# Shaping an antibody interface against a Rieske domain

The target is a Rieske 2Fe-2S domain-containing protein from Pseudomonadota, possibly a single domain of it.

Target sequence: MKTSELIAAGETYLCEVADVPEGGAKRVELAGRPPIGVFNLDGALHAIDDTCSHGNASLCDGEIDTEDGIVACPYHEGCFDIRTGAAVSAPCILPVRVWPISIVDGKVYLDEESR

The binder is an antibody Fv, starting from: VH: EVQLVESGGGLVQPGGSLRLSCAASGFSPRYLLINWVRQAPGKGLEWVGEIMITRPRTTTHYAESVKGRFTISRDDSKNSLYLQMNSLKTEDTAVYYCARRTVGATGPADEEEREAPWGQGTTVTVSS VL: DIVMTQTPLSLSVTPGQPASISCKSSQSLTYEDEFHFLNWVLQKPGQSPQRLIYEASNRDSGVPDRFSGSGSGTDFTLKISRVEAEDVGVYYCMQTLTDFTFGQGTKLEIK

Predicted structure:
Amino acid sequence: MKTSELIAAGETYLCEVADVPEGGAKRVELAGRPPIGVFNLDGALHAIDDTCSHGNASLCDGEIDTEDGIVACPYHEGCFDIRTGAAVSAPCILPVRVWPISIVDGKVYLDEESR
Amino acid sequence: EVQLVESGGGLVQPGGSLRLSCAASGFSPRYLLINWVRQAPGKGLEWVGEIMITRPRTTTHYAESVKGRFTISRDDSKNSLYLQMNSLKTEDTAVYYCARRTVGATGPADEEEREAPWGQGTTVTVSS
Amino acid sequence: DIVMTQTPLSLSVTPGQPASISCKSSQSLTYEDEFHFLNWVLQKPGQSPQRLIYEASNRDSGVPDRFSGSGSGTDFTLKISRVEAEDVGVYYCMQTLTDFTFGQGTKLEIK
């Protein structure tokens, strides 16, 4: 969880808000932990695990349905609710984790203490 | 509030066909996971099949006992689902329910997304 | 396929006494020790089924707190701390990991 005594209040920098245009996504690599995908749905940012629960695939590379807030895994038939992490297609579908975030001065931070 | 209403049940001869409907109302869901479940007279609940509807994808799967005979589909113009039952057998006699499945989630969810209603059922009798 | 086994299949309880129903699955229904793909459904006489407990332990809205669910992995339990006449019906556990697979049902009657 914490990688340094200098990580303040459990917040970890993820990306700039500007890195994630509406309807887009950005994969954020973090040392010592799985990557996080940041998604922009109608101007609101959401962070979920980037690794598809059905296999080794990046959700940030998947097709995004911004109207319903759903991303389709590029290699599997699984679809995920970007806001809740719920898997919403195919049998034996496991959810992905949702990560609380905060935005300060155009920068997106992971709130590691909120979970 | 999500409501499900089944219809289309009736008496049919063995080998015949019947189409049941499940009308969903009271919301505009971003995705919908609907199961057909049946209950033979005096027996327990038996899963028949599921349709999982999202804008990117729609998938279905079925119990082995009905695979190849039953088909679940959606009417694109309505919030209605169908269970097409072909090659009916006397052992298909049951009350048929549609029921919503909610999914596990790790983040916040709307109250609507937590609702898992069952319909009131429609009776299918397969008899000579 | 996942097999769900309930015990007992029938239960006759004096009003005000506790009741306990066991449900066992042929494979784990628990994801990361956190999510349990197991629900409890009640079918009262003459009614359609309705969900009582979701994700092993969460009561649906309007379900009295005398109902509690517990368990993980392959072993789950529904308890009623004080049975009332309105609790009569058939209780089904069901798995929601892959589809809806039901236990055989437990018929609860008042003695």
């Amino acid at each position: 969880m914490k990688t340094s005594e200098l990580i303040a209040a459990g917040e970890t920098y993820l990306c700039e808000v500007a890195d994630v245009p509406e309807g887009g996504a950005k994969r954020v690599e973090l040392a010592g932990r799985p990557p996080i995908g940041v998604f922009n749905l109608d101007g609101a940012l959401h962070a979920i695990d980037d690794t598809c629960s059905h296999g080794n695939a990046s959700l940030c590379d998947g097709e995004i349905d911004t109207e319903d807030g759903i991303v389709a895994c590029p290699y599997h038939e699984g679809c995920f609710d970007i806001r809740t992490g719920a898997a919403v297609s195919a049998p034996c579908i496991l959810p992905v984790r949702v990560w609380p975030i905060s935005i300060v001065d155009g920068k997106v931070y992971l709130d590691e203490e909120s979970r | 509030e999500v409501q499900l209403v089944e219809s289309g049940g009736g008496l049919v001869q063995p080998g015949g066909s019947l189409r049941l409907s499940c009308a969903a109302s009271g919301f505009s869901p971003r995705y919908l996971l609907i199961n057909w479940v049946r209950q033979a007279p005096g027996k327990g609940l038996e899963w028949v099949g599921e349709i999982m509807i999202t804008r990117p994808r729609t998938t279905t799967h079925y119990a082995e006992s009905v695979k190849g005979r039953f088909t679940i589909s959606r009417d694109d113009s309505k919030n209605s689902l169908y269970l097409q039952m072909n090659s009916l057998k006397t052992e298909d006699t049951a009350v048929y329910y549609c029921a919503r499945r909610t999914v596990g989630a790790t983040g916040p969810a709307d109250e609507e997304e937590r609702e898992a209603p069952w319909g009131q059922g429609t009776t299918v009798t397969v008899s000579s | 396929d996942i097999v769900m086994t309930q015990t007992p299949l029938s239960l006759s309880v004096t009003p005000g006494q506790p009741a306990s129903i066991s449900c066992k699955s042929s494979q784990s229904l628990t994801y990361e020790d956190e999510f349990h793909f197991l629900n409890w459904v009640l079918q009262k006489p003459g009614q359609s089924p309705q969900r009582l407990i979701y994700e092993a332990s969460n009561r649906d809205s309007g379900v009295p707190d005398r109902f509690s669910g517990s368990g993980s992995g392959t072993d789950f339990t529904l308890k009623i701390s004080r049975v009332e006449a309105e609790d009569v019906g058939v209780y089904y556990c069901m798995q929601t990991l892959t589809d809806f697979t039901f236990g055989q049902g437990t018929k609860l009657e008042i003695k």

The site spans strands and loops. It offers an acidic stretch (E63, D65, E67, D68), a nonpolar patch (I70, A72, C79, V88) beside D81, and a long loop running from R83 to V98.

Binder residues carry H: for the heavy chain or L: for the light chain, and target residues have no prefix. Numbering is sequential along each chain. All structures and outcomes here come from predictions of the interface, not from measurements. Each round is compared with the reference, the best design so far.

## Round 1: L:L97M

In CDR-L3, L:L97 only grazes I93 and L94. With methionine, computed binding is essentially unchanged. The new side chain rests against I93, but that contact apparently adds little, so leucine stays.

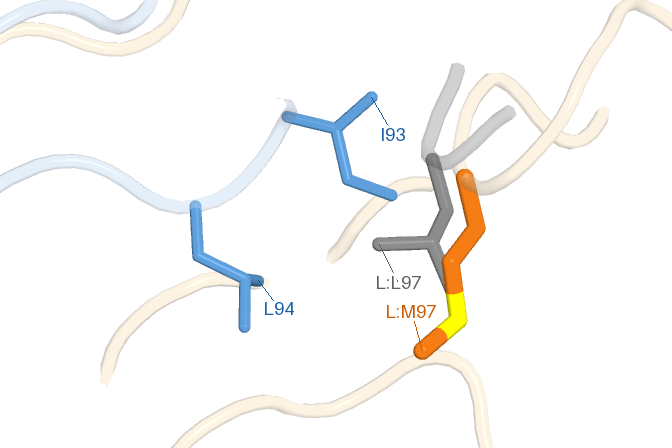
L:L97M near I93 and L94, with the old side chain gray, the new one orange and target residues blue. Each close-up shows one of several predicted models, with close polar atoms joined by dashes; the text goes by what most predictions agree on, which may be fewer bonds.

## Round 2: H:T106P

H:T106 in CDR-H3 shares a backbone hydrogen bond with T84, bonds to the backbones of V96 and V98, and lies against P95 and R97. Proline leaves computed binding about level and is not kept. It merely brushes T84, while H:A105 gains contact with A86. The contacts do not explain why so much can be lost so cheaply.

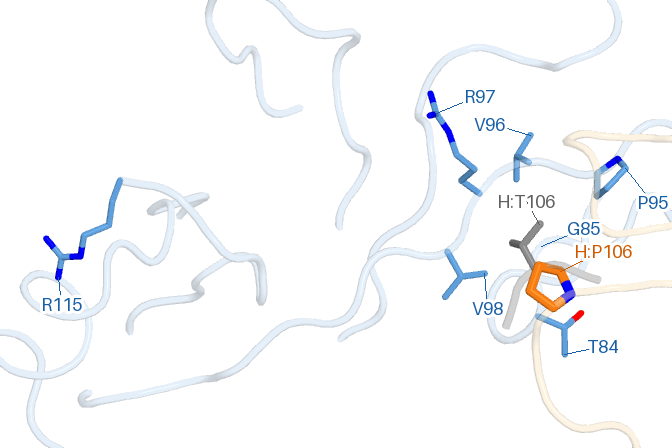
H:T106P with T84 and the stretch from P95 to V98.

## Round 3: H:Y31V

H:Y31 in CDR-H1 sits against I70, D81 and V88 and hydrogen-bonds to D81. Computed binding goes down sharply with valine. The variant cannot be placed reliably on the target, so its contacts are unknown. Valine is plausibly too small to replace the ring.

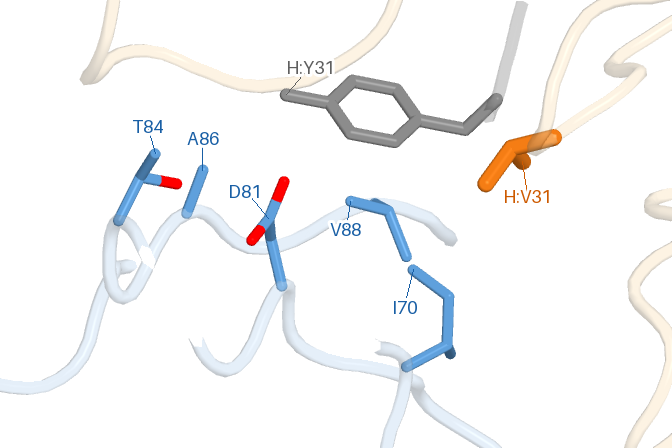
H:Y31V beside I70, D81 and V88.

## Round 4: H:R30H

H:R30, also in CDR-H1, touches D68, hydrogen-bonds to its backbone and forms a salt bridge with D81, close to the like charge of R83. Histidine makes no clear difference to computed binding, so arginine stays. Histidine still touches D68, and H:R55 gains contact with E67. Less repulsion from R83 may offset the lost bonds.

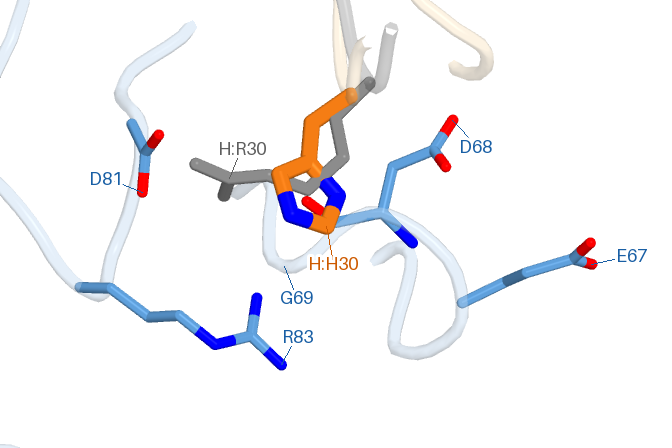
H:R30H among D68, D81 and R83.

## Round 5: H:R55S

In CDR-H2, H:R55 forms salt bridges with D65, E67 and D68 and leans on both aspartates. Computed binding holds steady with serine, and the reference stands. Serine touches D65 and hydrogen-bonds to D65 and D68, which may compensate for the lost charge pairing.

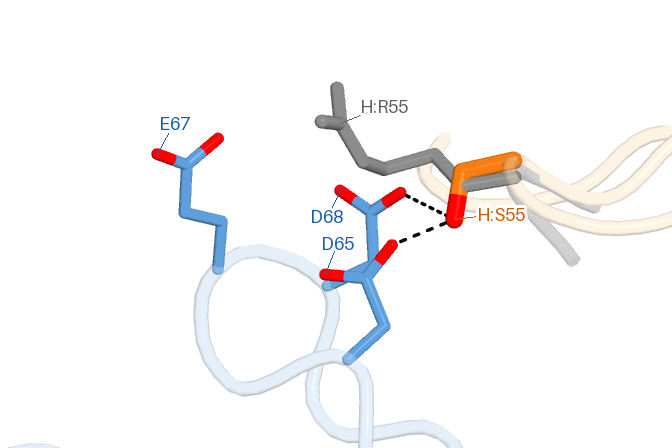
H:R55S facing D65, E67 and D68.

## Round 6: H:Y31D

Aspartate replaces the tyrosine that contacts I70, D81 and V88. Computed binding falls steeply. No dependable bound structure emerges. Losing the ring is the likely shared problem with valine, and a negative charge near D81 could add to it.

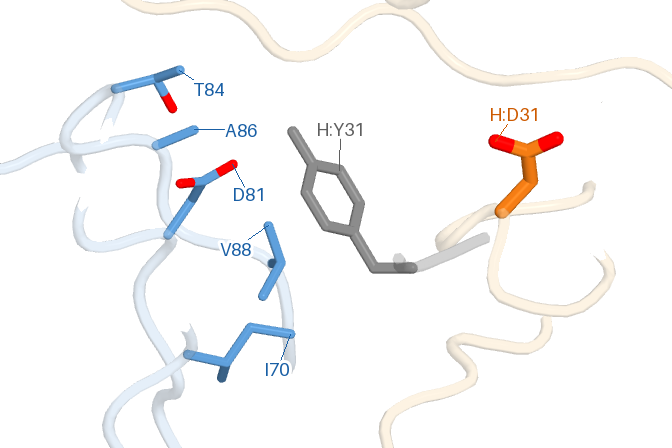
H:Y31D laid onto the earlier design's pose, near I70, D81 and V88.

## Round 7: H:P56V

H:P56 in CDR-H2 rests on I70 and C79. Swapping in valine gives about the same computed binding, and the mutation is set aside. Valine touches only C79, suggesting that another compact side chain has little to add.

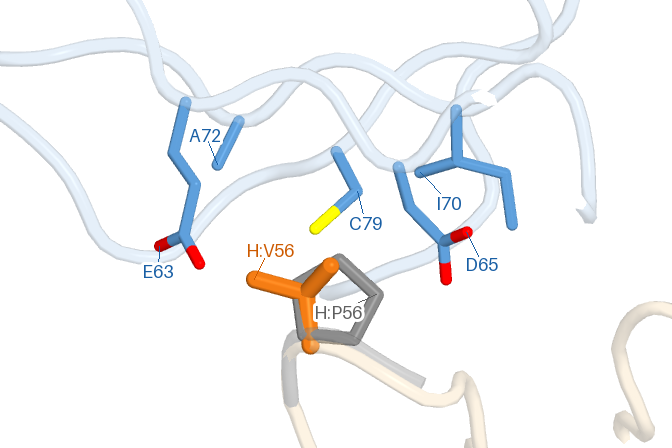
H:P56V near I70, A72 and C79.

## Round 8: H:P56L

The same proline, on I70 and C79, now becomes leucine. Computed binding goes up, and this variant becomes the reference. Leucine keeps both contacts and adds E63, D65, V71 and A72. Its greater reach probably lets it cover strand surface that proline and valine leave open.

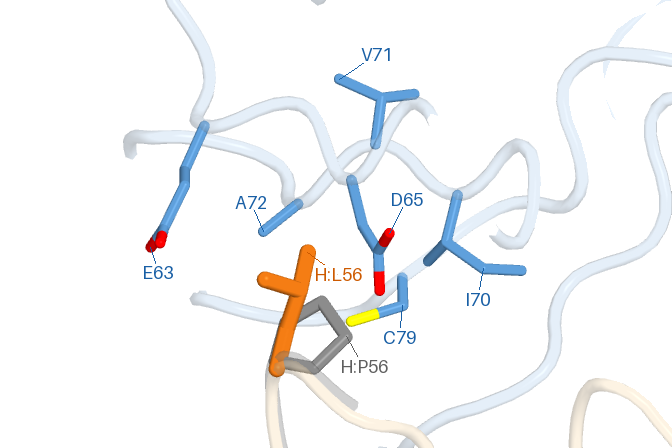
H:P56L with E63, D65, I70, V71, A72 and C79.

## Round 9: H:R55K

In this reference, H:R55 touches and forms salt bridges with D65, E67 and D68. Lysine barely moves computed binding and is not adopted. It pairs with E67 and D68 and lies against both aspartates, so either cation seems to suit these acids.

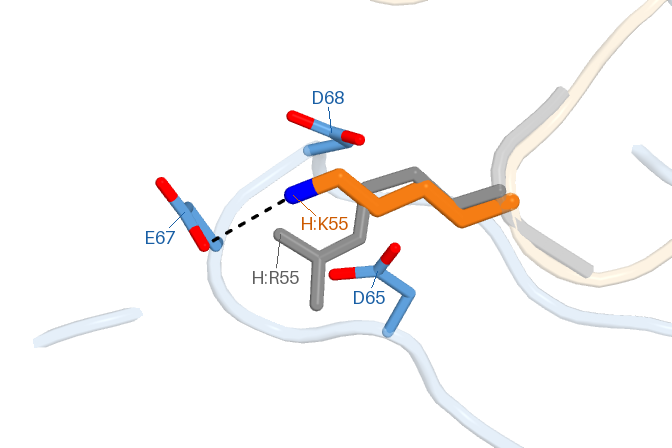
H:R55K beside D65, E67 and D68.

## Round 10: L:E34D

L:E34 in CDR-L1 forms a salt bridge with R97. Computed binding is much the same with aspartate, and glutamate remains. The shorter side chain makes no lasting target contact, which suggests the bridge contributes little, as is common for charge pairs exposed to water.

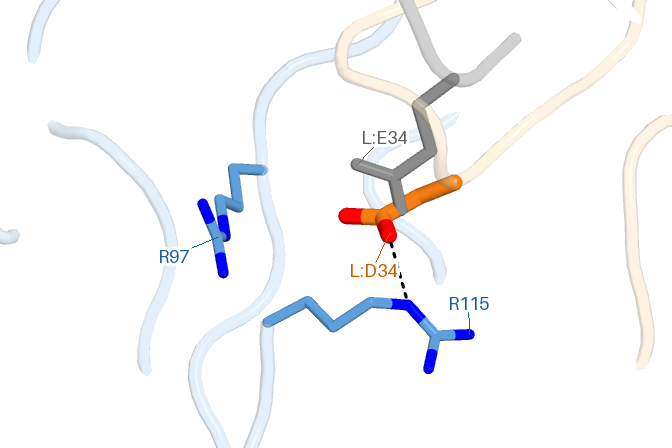
L:E34D with R97 and R115.

## Round 11: H:M52S

H:M52 in CDR-H2 lies against S89 and A90. Serine raises computed binding and joins H:P56L in the reference. It still touches S89, while H:T54 gains C79 and H:V103 gains V88. A smaller residue may let its neighbours settle closer, outweighing the loss of H:R55 packing against D65 and the approach of H:E113 to the like-charged D81.

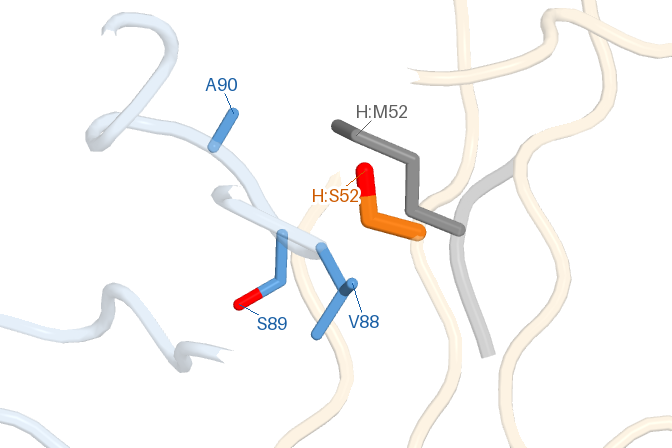
H:M52S next to V88, S89 and A90.

## Round 12: H:L56V

H:L56 now contacts E63, D65, I70, V71 and A72. When it is shortened to valine, computed binding goes down. Only the E63 contact survives, and H:R57 trades its E63 salt bridge for hydrogen bonds to the backbones of C73 and H76. Again, reach appears to matter.

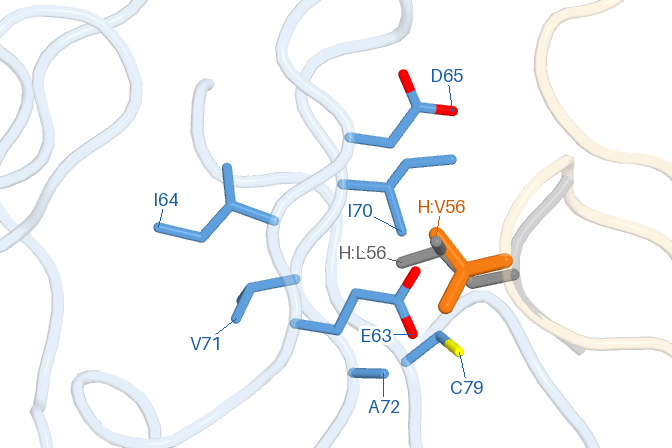
H:L56V with E63, D65, I70, V71 and A72.

## Round 13: H:Y31V

This mutation returns in a reference carrying H:P56L+H:M52S, where the tyrosine touches I70, D81 and V88. Computed binding drops, though less severely than in round 3. Valine reaches only V88. H:L33 loses V88, H:A105 loses T84, and H:T106 loses its backbone-to-backbone bond with T84, so the ring may also help seat nearby residues.

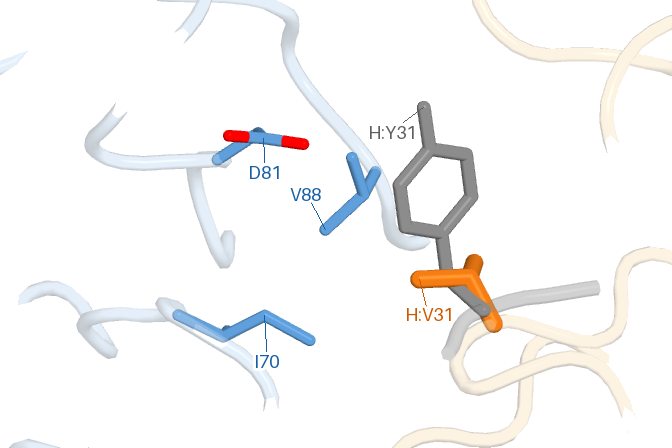
H:Y31V near I70, D81 and V88.

## Round 14: H:R30Y

H:R30 still holds D68 and pairs with D81, near R83. Tyrosine lowers computed binding. It only skims D68 and R83. Despite some new contacts elsewhere, H:T54 loses C79, and the salt bridges from H:R55 to D68 and H:R57 to E63 disappear. Since histidine kept contact with D68 and was tolerated, fit there may matter more than charge.

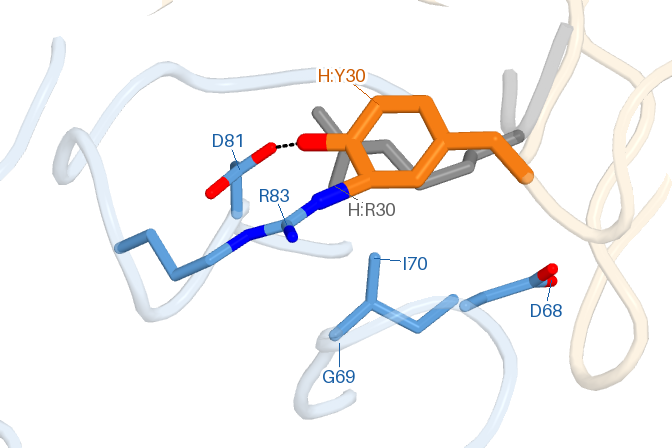
H:R30Y among D68, D81 and R83.

## Round 15: H:R55K

Lysine is tried again, now with H:S52 present, replacing an arginine that bridges D65, E67 and D68 and leans on E67. Computed binding stays level, and arginine is retained. Lysine makes the same contacts as in round 9, reinforcing the picture of a tolerant position.

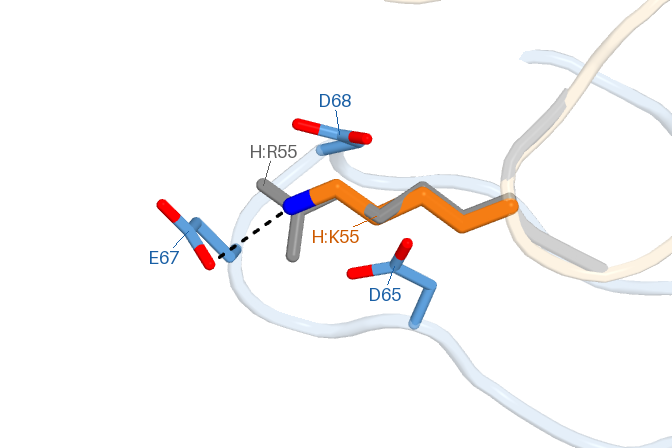
H:R55K facing D65, E67 and D68.

## Round 16: H:A109L

H:A109 in CDR-H3 has no consistent contact with the target. With leucine, computed binding goes up, and the mutation enters the reference. Leucine reaches T84, probably burying extra surface. H:Y31 loses contact with I70 and D81, and H:T106 with P95, so the contacts explain the gain only partly.

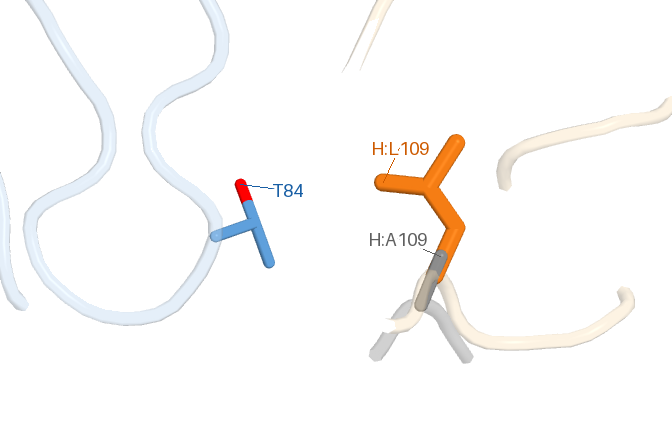
H:A109L beside T84.

## Round 17: H:S52R

H:S52 touches S89 and hydrogen-bonds to the backbone of A90. Arginine sends computed binding far down. It keeps S89 but loses the hydrogen bond. H:T54 loses C79, H:R57 loses A72 and H:V103 loses V88, although H:Y31 regains D81 and H:T54 reaches V88. Like methionine, a long side chain may hold its neighbours away, with a charge to accommodate as well.

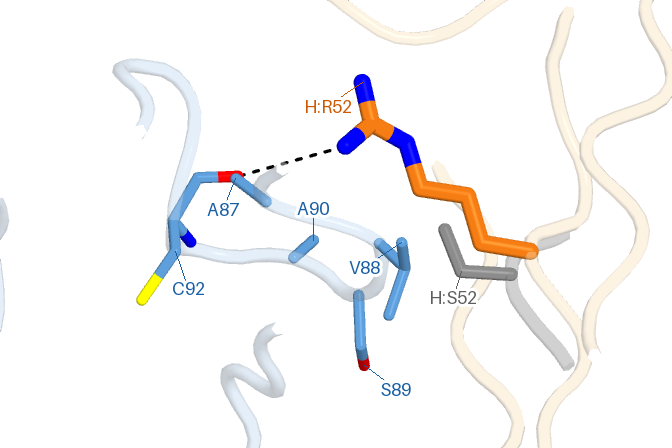
H:S52R near V88, S89 and A90.

## What this target wants from a binder

The best design is the round 16 variant, H:M52S+H:P56L+H:A109L. Its computed binding is far above that of the start, and its interface is predicted with confidence.

Final sequence: VH: EVQLVESGGGLVQPGGSLRLSCAASGFSPRYLLINWVRQAPGKGLEWVGEISITRLRTTTHYAESVKGRFTISRDDSKNSLYLQMNSLKTEDTAVYYCARRTVGATGPLDEEEREAPWGQGTTVTVSS VL: DIVMTQTPLSLSVTPGQPASISCKSSQSLTYEDEFHFLNWVLQKPGQSPQRLIYEASNRDSGVPDRFSGSGSGTDFTLKISRVEAEDVGVYYCMQTLTDFTFGQGTKLEIK

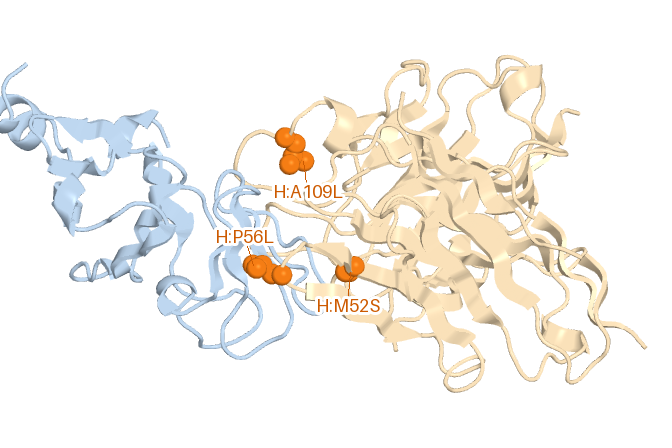
The final complex, with the target pale blue, the binder pale orange and the side chains of H:M52S+H:P56L+H:A109L as orange spheres.

The heavy chain carries most of the modelled interface. The predictions favor leucine at H:56, long enough to cover the strands around I70 and A72, and a small serine at H:52 beside S89 and A90. They also favor leucine at H:109 against T84, and tyrosine at H:31, even though it retains only its V88 contact in the final model. At H:30, arginine or histidine can sit against D68. On the light chain, L:Y31, L:F35 and L:F37 cover I93 to P95, but their importance is untested.

Individual salt bridges seem less decisive than shape. H:55 accepts arginine, lysine or serine opposite the acidic stretch, and L:34 can give up its bridge to R97. The mutations at H:106 and L:97 likewise make little predicted difference.

The predictions argue against valine or aspartate at H:31, tyrosine at H:30, a compact residue at H:56, and a long side chain at H:52, especially arginine.